Fitting a helical minibinder to the strands of YabP

A helix that settles against beta strands faces a chemical trade. Burying nonpolar side chains pays, but every polar group stripped of water needs a new partner. Here the trade fell to a 63-residue minibinder directed at the sporulation protein YabP from Bacillota. All structures and changes in binding described here were predicted, and none was measured.

Target sequence: MSVSGRSNLMQSNSSKHTINLIERKTLCVTAVDEVVSFDDTTVTLSVSDRFLNISGSELSVTKLSLQEGEIVITGDIDAVVYFEQAKRKSVLGRLKK

Starting design: MAENETPAERAARRARKRRRLERMQEQLARELREGRETMSDEELLELWQVFQREWRRVAAEDD

The two are predicted to dock like this:
């Protein structure tokens, strides 16, 4: 019954957010809306209504598919942390006082 | 002794450089988002890597 290719079912769709960290050296992130900031110790991505902060050393990007929302970051990865995005308050409604 | 920069002047110059670097990152993010419809994935990756190298070079320069 070896129909081969059961691994094909592990391929994620770009509509779901996932992270896959391999050996603390490679991080694959899906459903990324945009890159907010980066340097060689920190990368911050926007995922839906959250920031995803990736911290480490010698970080760089080896794959970028923004149409599918996929990014692969390599380097020495120490931490992966989600933060809420700050929302800017509208002040236009204040004229009432 | 014409170029005797105070600590406050040095801090202000470094703050302006940091804001410049932040603007470069924001510009890249905008270009990646807009180029998503007009550029291939390879072109977008190359764009990011070129900007990342330049960002790193500017950030490492002391003046």
């Amino acid at each position: 019954m070896s129909v081969s290719g059961r691994s094909n079912l592990m391929q994620s769709n770009s509509s779901k957010h996932t992270i896959n960290l391999i050996e603390r050296k490679t991080l694959c992130v899906t459903a990324v809306d945009e890159v907010v900031s980066f340097d060689d110790t920190t990368v911050t991505l926007s995922v839906s209504d959250r920031f995803l902060n990736i911290s480490g050393s010698e970080l760089s990007v080896t794959k970028l598919s923004l149409q599918e929302g996929e990014i692969v970051i390599t380097g020495d990865i120490d931490a992966v942390v989600y933060f809420e995005q700050a929302k800017r308050k509208s002040v236009l409604g204040r004229l009432k006082k | 002794m014409a170029e005797n920069e105070t600590p406050a002047e040095r801090a202000a110059r470094r703050a302006r450089k940091r804001r410049r670097l932040e603007r470069m990152q924001e510009q890249l993010a905008r270009e990646l988002r807009e180029g998503r419809e007009t550029m291939s994935d390879e072109e977008l990756l190359e764009l990011w890597q070129v900007f990342q190298r330049e960002w790193r070079r500017v950030a490492a320069e002391d003046d």

Each step edited the working design, meaning the best binder so far. Edited residues always belong to the binder.

The first step, Asp41Leu in the second helix, underperformed the starting design in silico. It exchanged a carboxylate for a hydrocarbon, but neither version could be placed reliably on YabP, so no contact explained the loss.

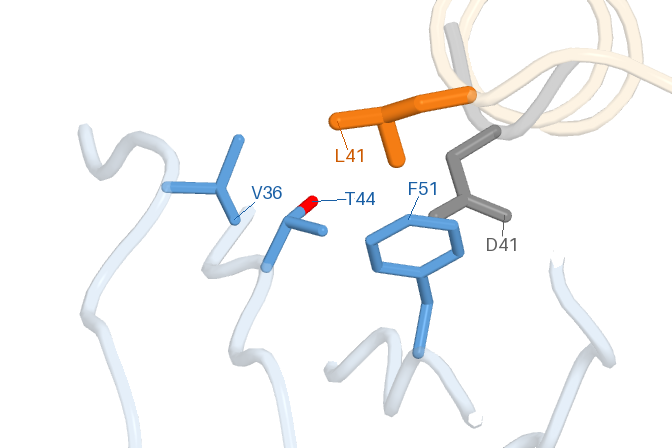
Asp41Leu near target Val36, Thr44 and Phe51, with the old side chain gray, the new one orange and target residues blue. Only one of the repeated predictions is pictured each time, with dashes for its possible hydrogen bonds; only those that persist from model to model count as bonds in the text.

Trp48Lys was computed to be unfavorable. A broad aromatic ring in the second helix became a flexible cation, and the binding geometry stayed uncertain.

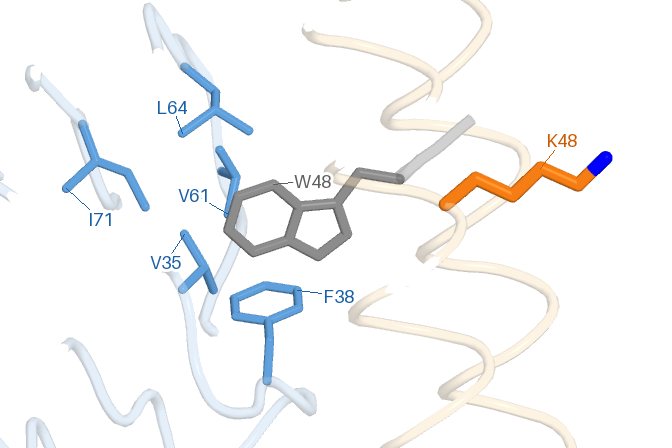
Trp48Lys with target Val35, Phe38, Val61 and Leu64.

Arg36His + Leu44Tyr was predicted to impair binding. The pair put a polar ring into each helix, with no dependable complex to show which mattered.

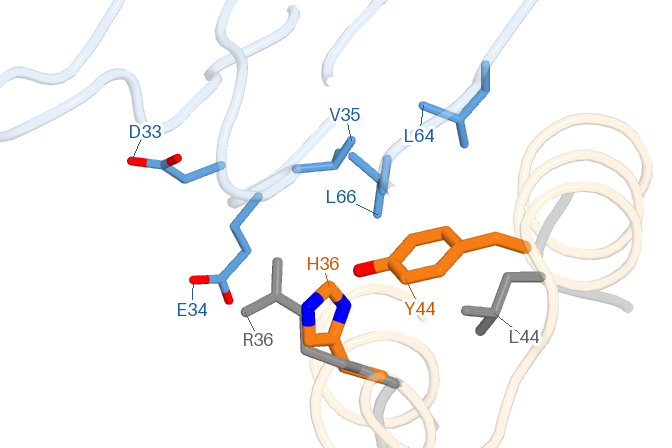
Arg36His + Leu44Tyr with target Asp33, Glu34, Val35, Leu64 and Leu66.

With Leu32Phe, the design was expected to be a weaker binder. This first-helix side chain remained nonpolar but grew larger and flatter. Its partners could not be identified.

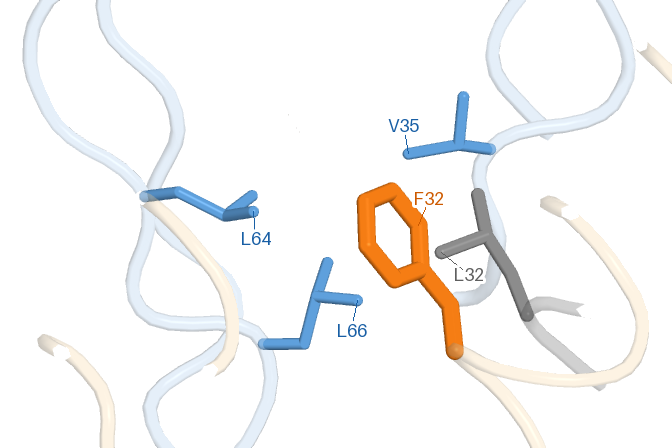
Leu32Phe with target Val35, Leu64 and Leu66.

Ala29Tyr underperformed in silico. Replacing a methyl in the first helix with a bulky phenolic side chain left the placement unresolved, and the starting sequence remained the working design.

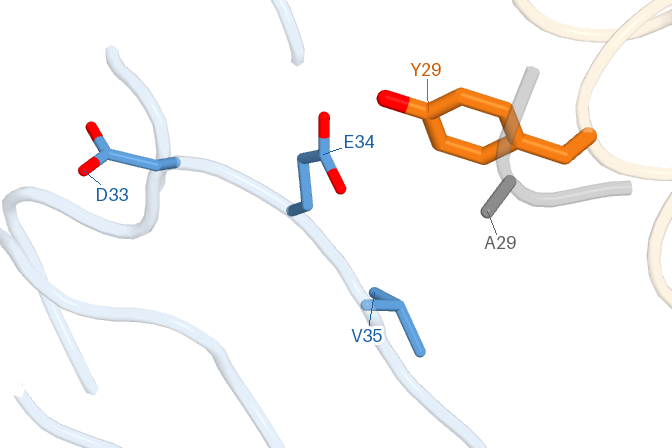
Ala29Tyr with target Asp33, Glu34 and Val35.

Gln25Arg + Trp55Tyr was predicted to improve binding, and both edits were kept. A defined complex now emerged, in which Arg25 of the first helix lay against target Phe38 and Tyr55 of the second against target Asp39. Arginine suits aromatic neighbors, and tyrosine may fit beside a carboxylate more easily than tryptophan, but neither edit could be credited alone.

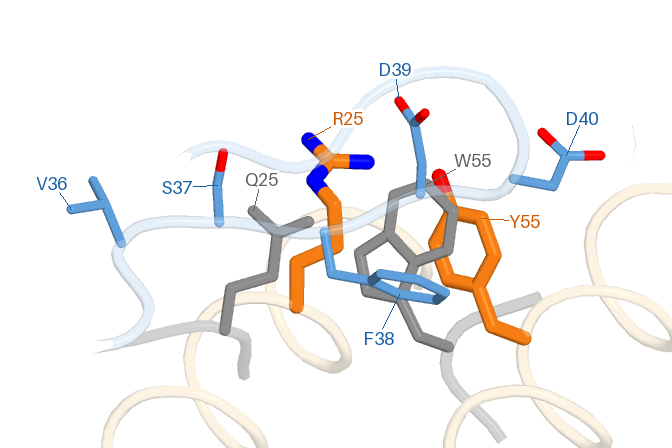
Gln25Arg + Trp55Tyr with target Ser37, Phe38, Asp39 and Asp40.

Leu32Tyr + Gln49Ile was computed to be strongly unfavorable. Binder Leu32 had nestled against target Val35 and Leu66, while Gln49 had hydrogen-bonded to the backbone of target Val61. The variant had no reliable placement. Isoleucine's side chain cannot make that bond, and tyrosine may have been too large or polar for the aliphatic patch.

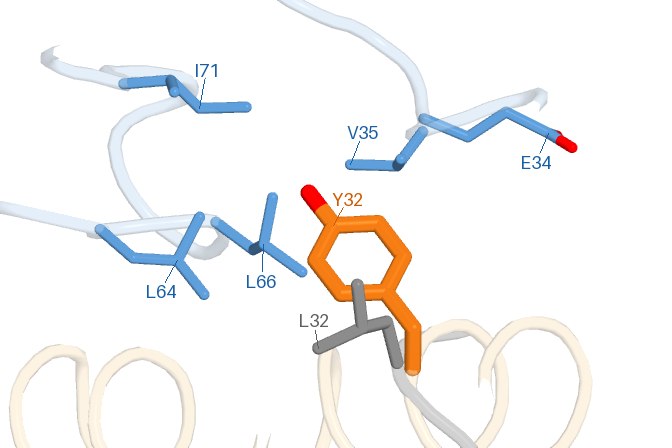
Leu32Tyr with target Val35, Leu64 and Leu66.

Arg25Ser + Leu32Val gave what was expected to be a weaker binder. Both side chains became shorter, and the complex lost definition. Serine probably fell short of target Phe38, or valine of target Val35 and Leu66.

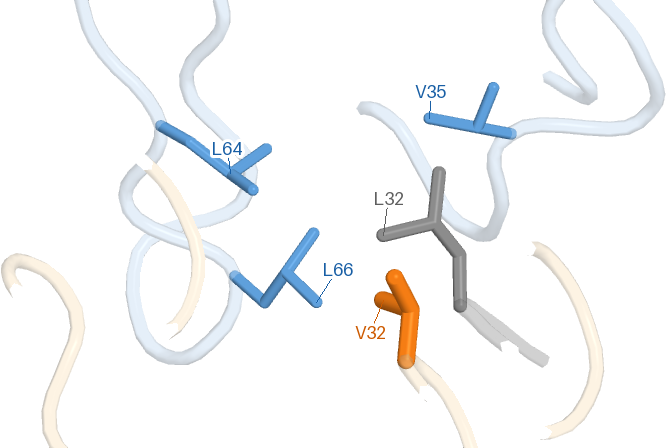
Leu32Val with target Val35, Leu64 and Leu66.

Leu45Asp + Arg56Asn underperformed by a wide margin in silico. Binder Leu45 had covered the target strand from Val61 to Leu64, and Arg56 had touched target Asp40 while hydrogen-bonding to the backbone of Glu58 and Leu59. No clear arrangement survived. Burying a carboxylate would be costly, and asparagine lacks arginine's reach and charge, so either edit could have done harm.

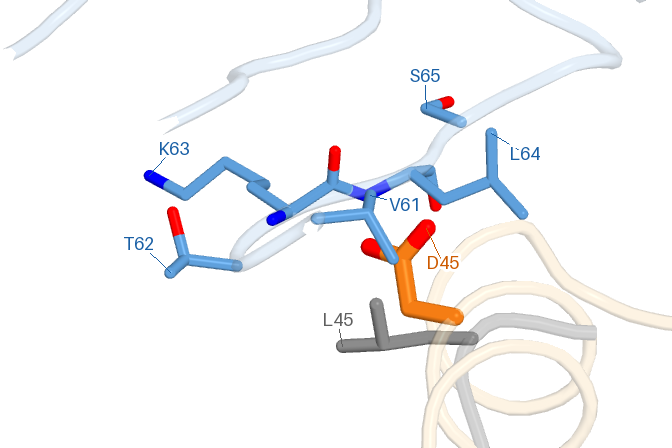
Leu45Asp with target Val61, Thr62, Lys63 and Leu64.

For Leu28Ile + Leu32Phe, the prediction was impaired binding. Binder Leu28 had rested on target Phe38, and Leu32 on target Val35 and Leu66, whereas the new contacts were uncertain. Both replacements were hydrophobic, which suggested that shape mattered too.

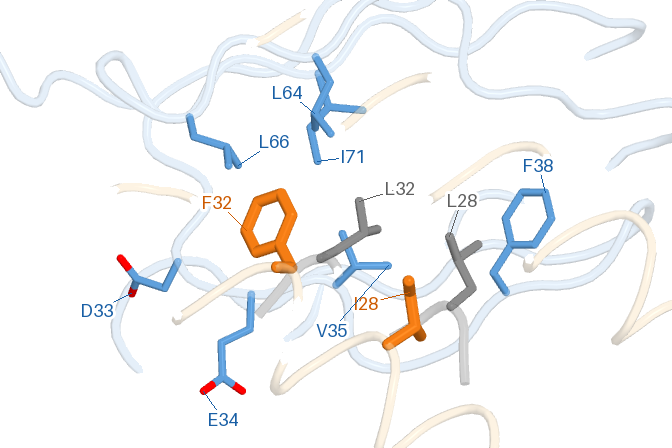
Leu28Ile + Leu32Phe with target Val35, Phe38, Leu64 and Leu66.

Glu26Arg + Gln52Leu was computed to be unfavorable. Binder Glu26 had no lasting partner on YabP, but Gln52 had met target Phe38 and Ser60 and hydrogen-bonded to the backbone of Leu59. Losing that bond may have hurt, as may adding another cation to an arginine-rich helix. The variant's geometry was too uncertain to decide.

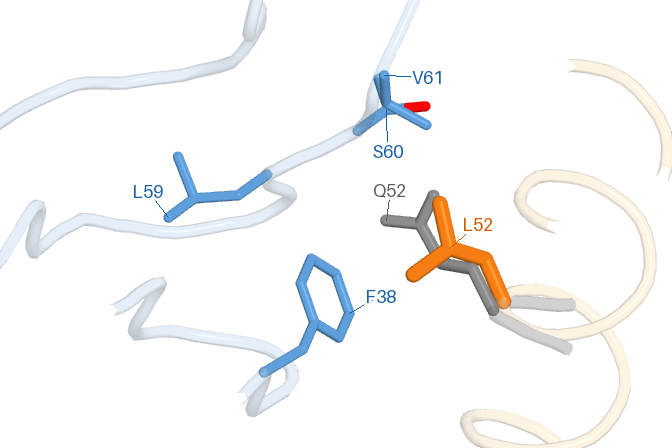
Gln52Leu with target Phe38, Leu59 and Ser60.

Leu32Phe + Arg56Glu was predicted to impair binding severely, and it yielded no trustworthy complex. Glutamate could not donate arginine's hydrogen bonds to the target backbone and would probably repel target Asp40. Phenylalanine, already unfavorable alone in the starting design, may have added crowding at target Val35 and Leu66.

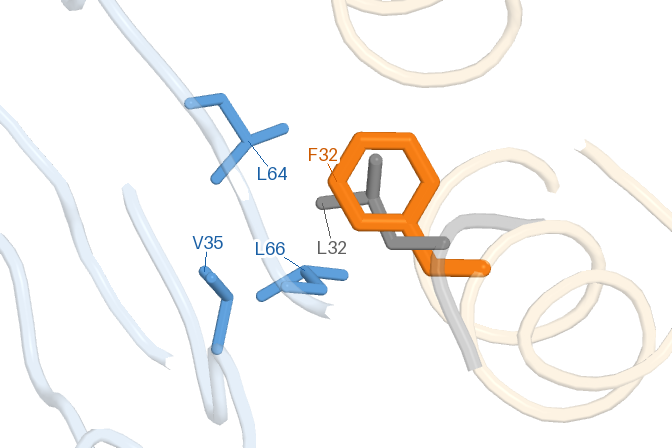
Leu32Phe beside target Val35, Leu64 and Leu66.

Trp48Val + Gln52Leu outperformed the working design in silico and replaced it. Val48 retained tryptophan's contacts with target Phe38 and Val61 but gave up Val35, Val43 and Leu64. Leu52 lost the backbone hydrogen bond and lay against target Phe38, Asp39 and Ser60. Elsewhere on the binder, Arg25 left target Phe38 for a salt bridge with Asp39, while target Asp40 gained packing from Tyr55 and a salt bridge from Arg56. Removing the bulky indole may have let the helices settle closer to these acids. Gln52Leu had now appeared in both a losing and a winning pair, so its own contribution remained unknown.

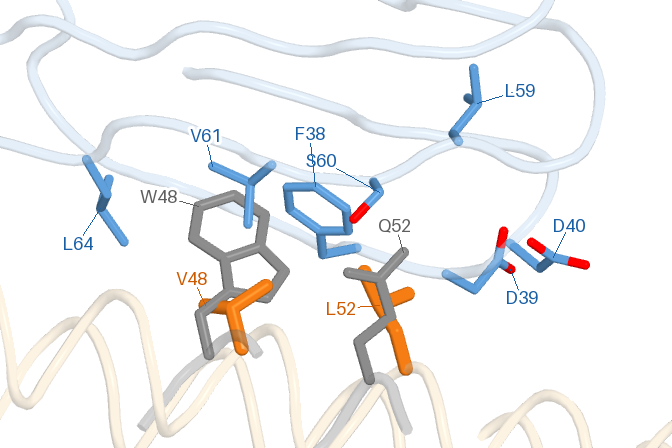
Trp48Val + Gln52Leu with target Phe38, Asp39, Asp40, Ser60 and Val61.

Ala29Ile was expected to make a stronger binder and was carried forward. Alanine had only grazed target Val36, whereas isoleucine spanned Val35, Val36 and Ser37. The gain belonged to this single edit, and probably came from covering strand surface that a methyl could not reach.

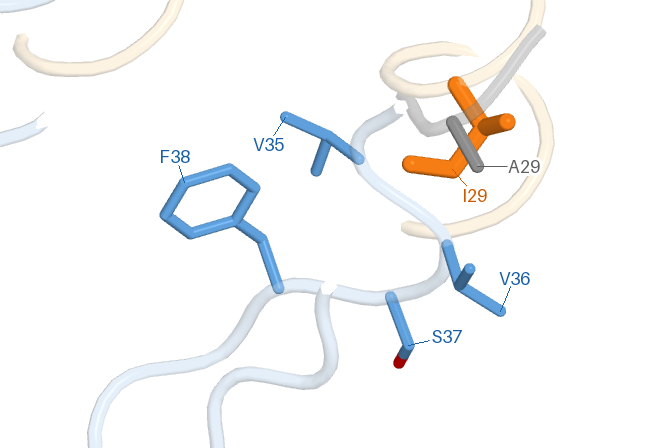
Ala29Ile with target Val35, Val36 and Ser37.

Asp41Thr + Gln49Tyr was computed to be highly unfavorable. Binder Asp41 had hydrogen-bonded to target Ser65, and Gln49 to the backbone of target Val61. The variant could not be positioned with confidence. Both new side chains can form hydrogen bonds, but perhaps not at the distances and angles needed here.

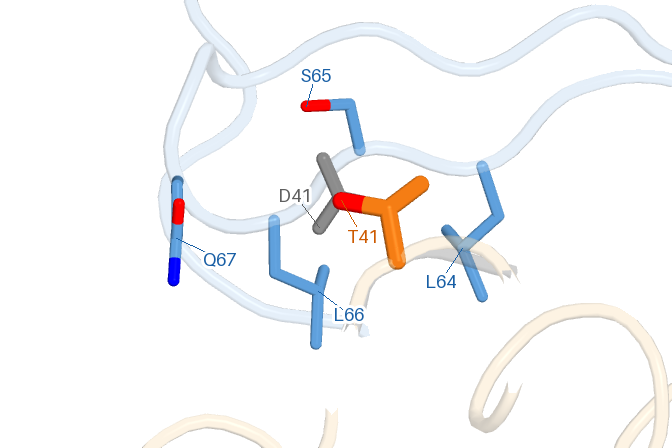
Asp41Thr with target Leu64, Ser65, Leu66 and Gln67.

Asp41His underperformed heavily in silico. Changing this residue alone was enough to leave the complex undefined, suggesting that a larger, mostly neutral ring could not stand in for the carboxylate at target Ser65. Aspartate may also have stabilized the beginning of the second helix.

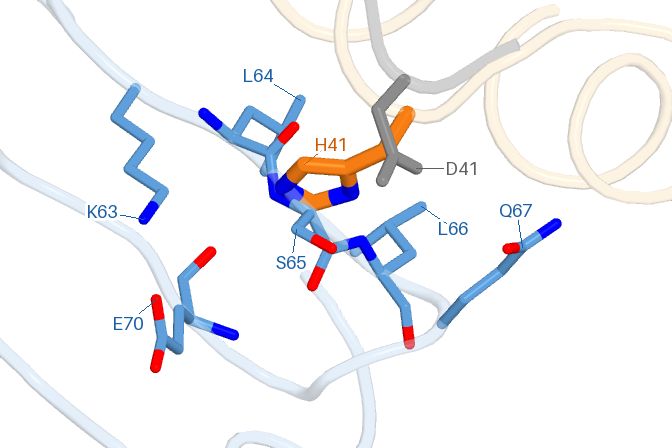
Asp41His with target Lys63, Leu64, Ser65 and Gln67.

Glu37Asp + Gln49His was computed to be favorable, and both edits entered the working design. In the binder's loop, Glu37 had lacked a stable partner, but the shorter Asp37 hydrogen-bonded to target Gln67. His49 preserved the bond to the backbone of target Val61. The added loop contact was a plausible source of the gain, although the edits were not tested separately.

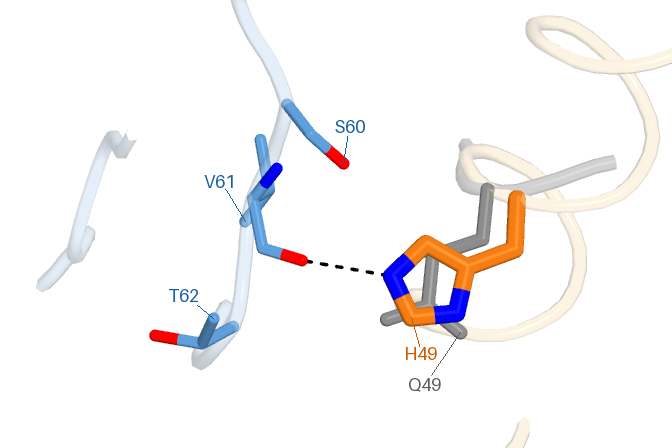
Gln49His with target Ser60, Val61 and Thr62.

Glu54Asp left predicted binding about unchanged and was not kept. Neither acid made a persistent contact with YabP from this second-helix position, which probably explained the indifference.

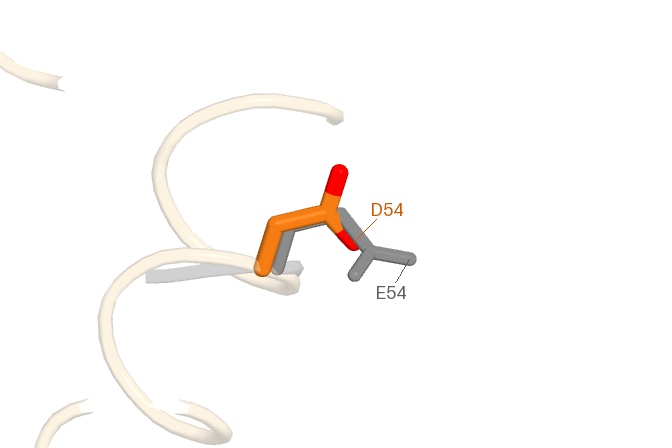
Glu54Asp, with no target residue near enough to draw.

Asp37Arg + Asp41Pro was expected to give a far weaker binder. It removed the carboxylates that had bonded to target Gln67 and Ser65, and no dependable arrangement remained. Proline offers no side-chain hydrogen bond, and arginine reversed the charge at the loop position, so either may have unsettled this end of the interface.

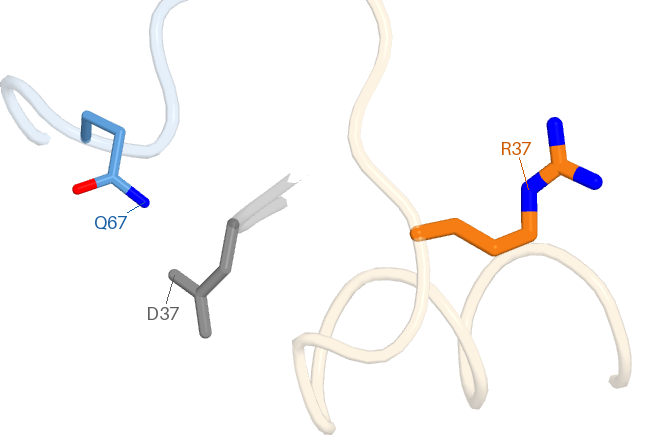
Asp37Arg with target Gln67.

The best design overall carried Gln25Arg + Ala29Ile + Glu37Asp + Trp48Val + Gln49His + Gln52Leu + Trp55Tyr. It far outperformed the starting design in silico, and its interface was predicted with confidence.

Final design: MAENETPAERAARRARKRRRLERMREQLIRELREGRDTMSDEELLELVHVFLREYRRVAAEDD

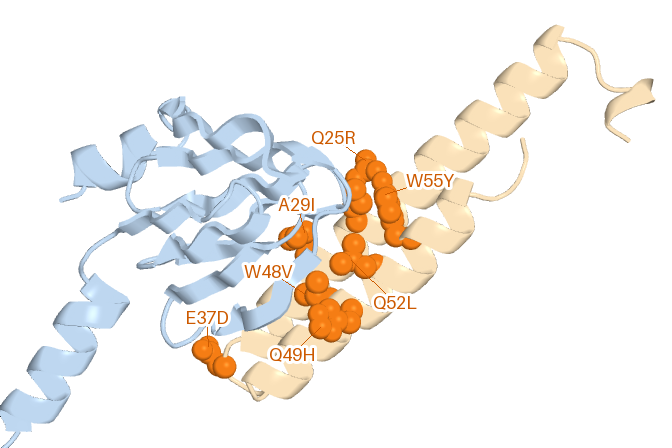
The final complex, with YabP pale blue, the binder pale orange and side chains that differ from the start as orange spheres.

The predictions favored a nonpolar center built mostly from aliphatic side chains. Binder Leu28, Val48, Phe51 and Leu52 gathered around target Phe38, and Ile29 and Leu32 covered target Val35. Binder Leu44 and Leu45 lay along the target stretch from Val61 to Leu66.

Around that center, they favored matched polar partners. Binder Arg25, Arg33 and Arg56 formed salt bridges with target Asp39, Glu34 and Asp40, respectively, and Tyr55 hydrogen-bonded to target Asp39. Binder Arg36, His49 and Arg56 engaged the target backbone, while the short acids Asp37 and Asp41 met target Gln67 and Ser65. Many of these roles rested on the modelled structure rather than on isolated edits.

The predictions argued most directly against replacing binder Asp41 or Leu32, and against tyrosine at 29 or lysine at 48. Paired edits also cautioned against an acid at 45, isoleucine or tyrosine at 49, and losing arginine at 56. What they favored on YabP was closely fitted hydrocarbon, bordered by polar groups of suitable length and charge.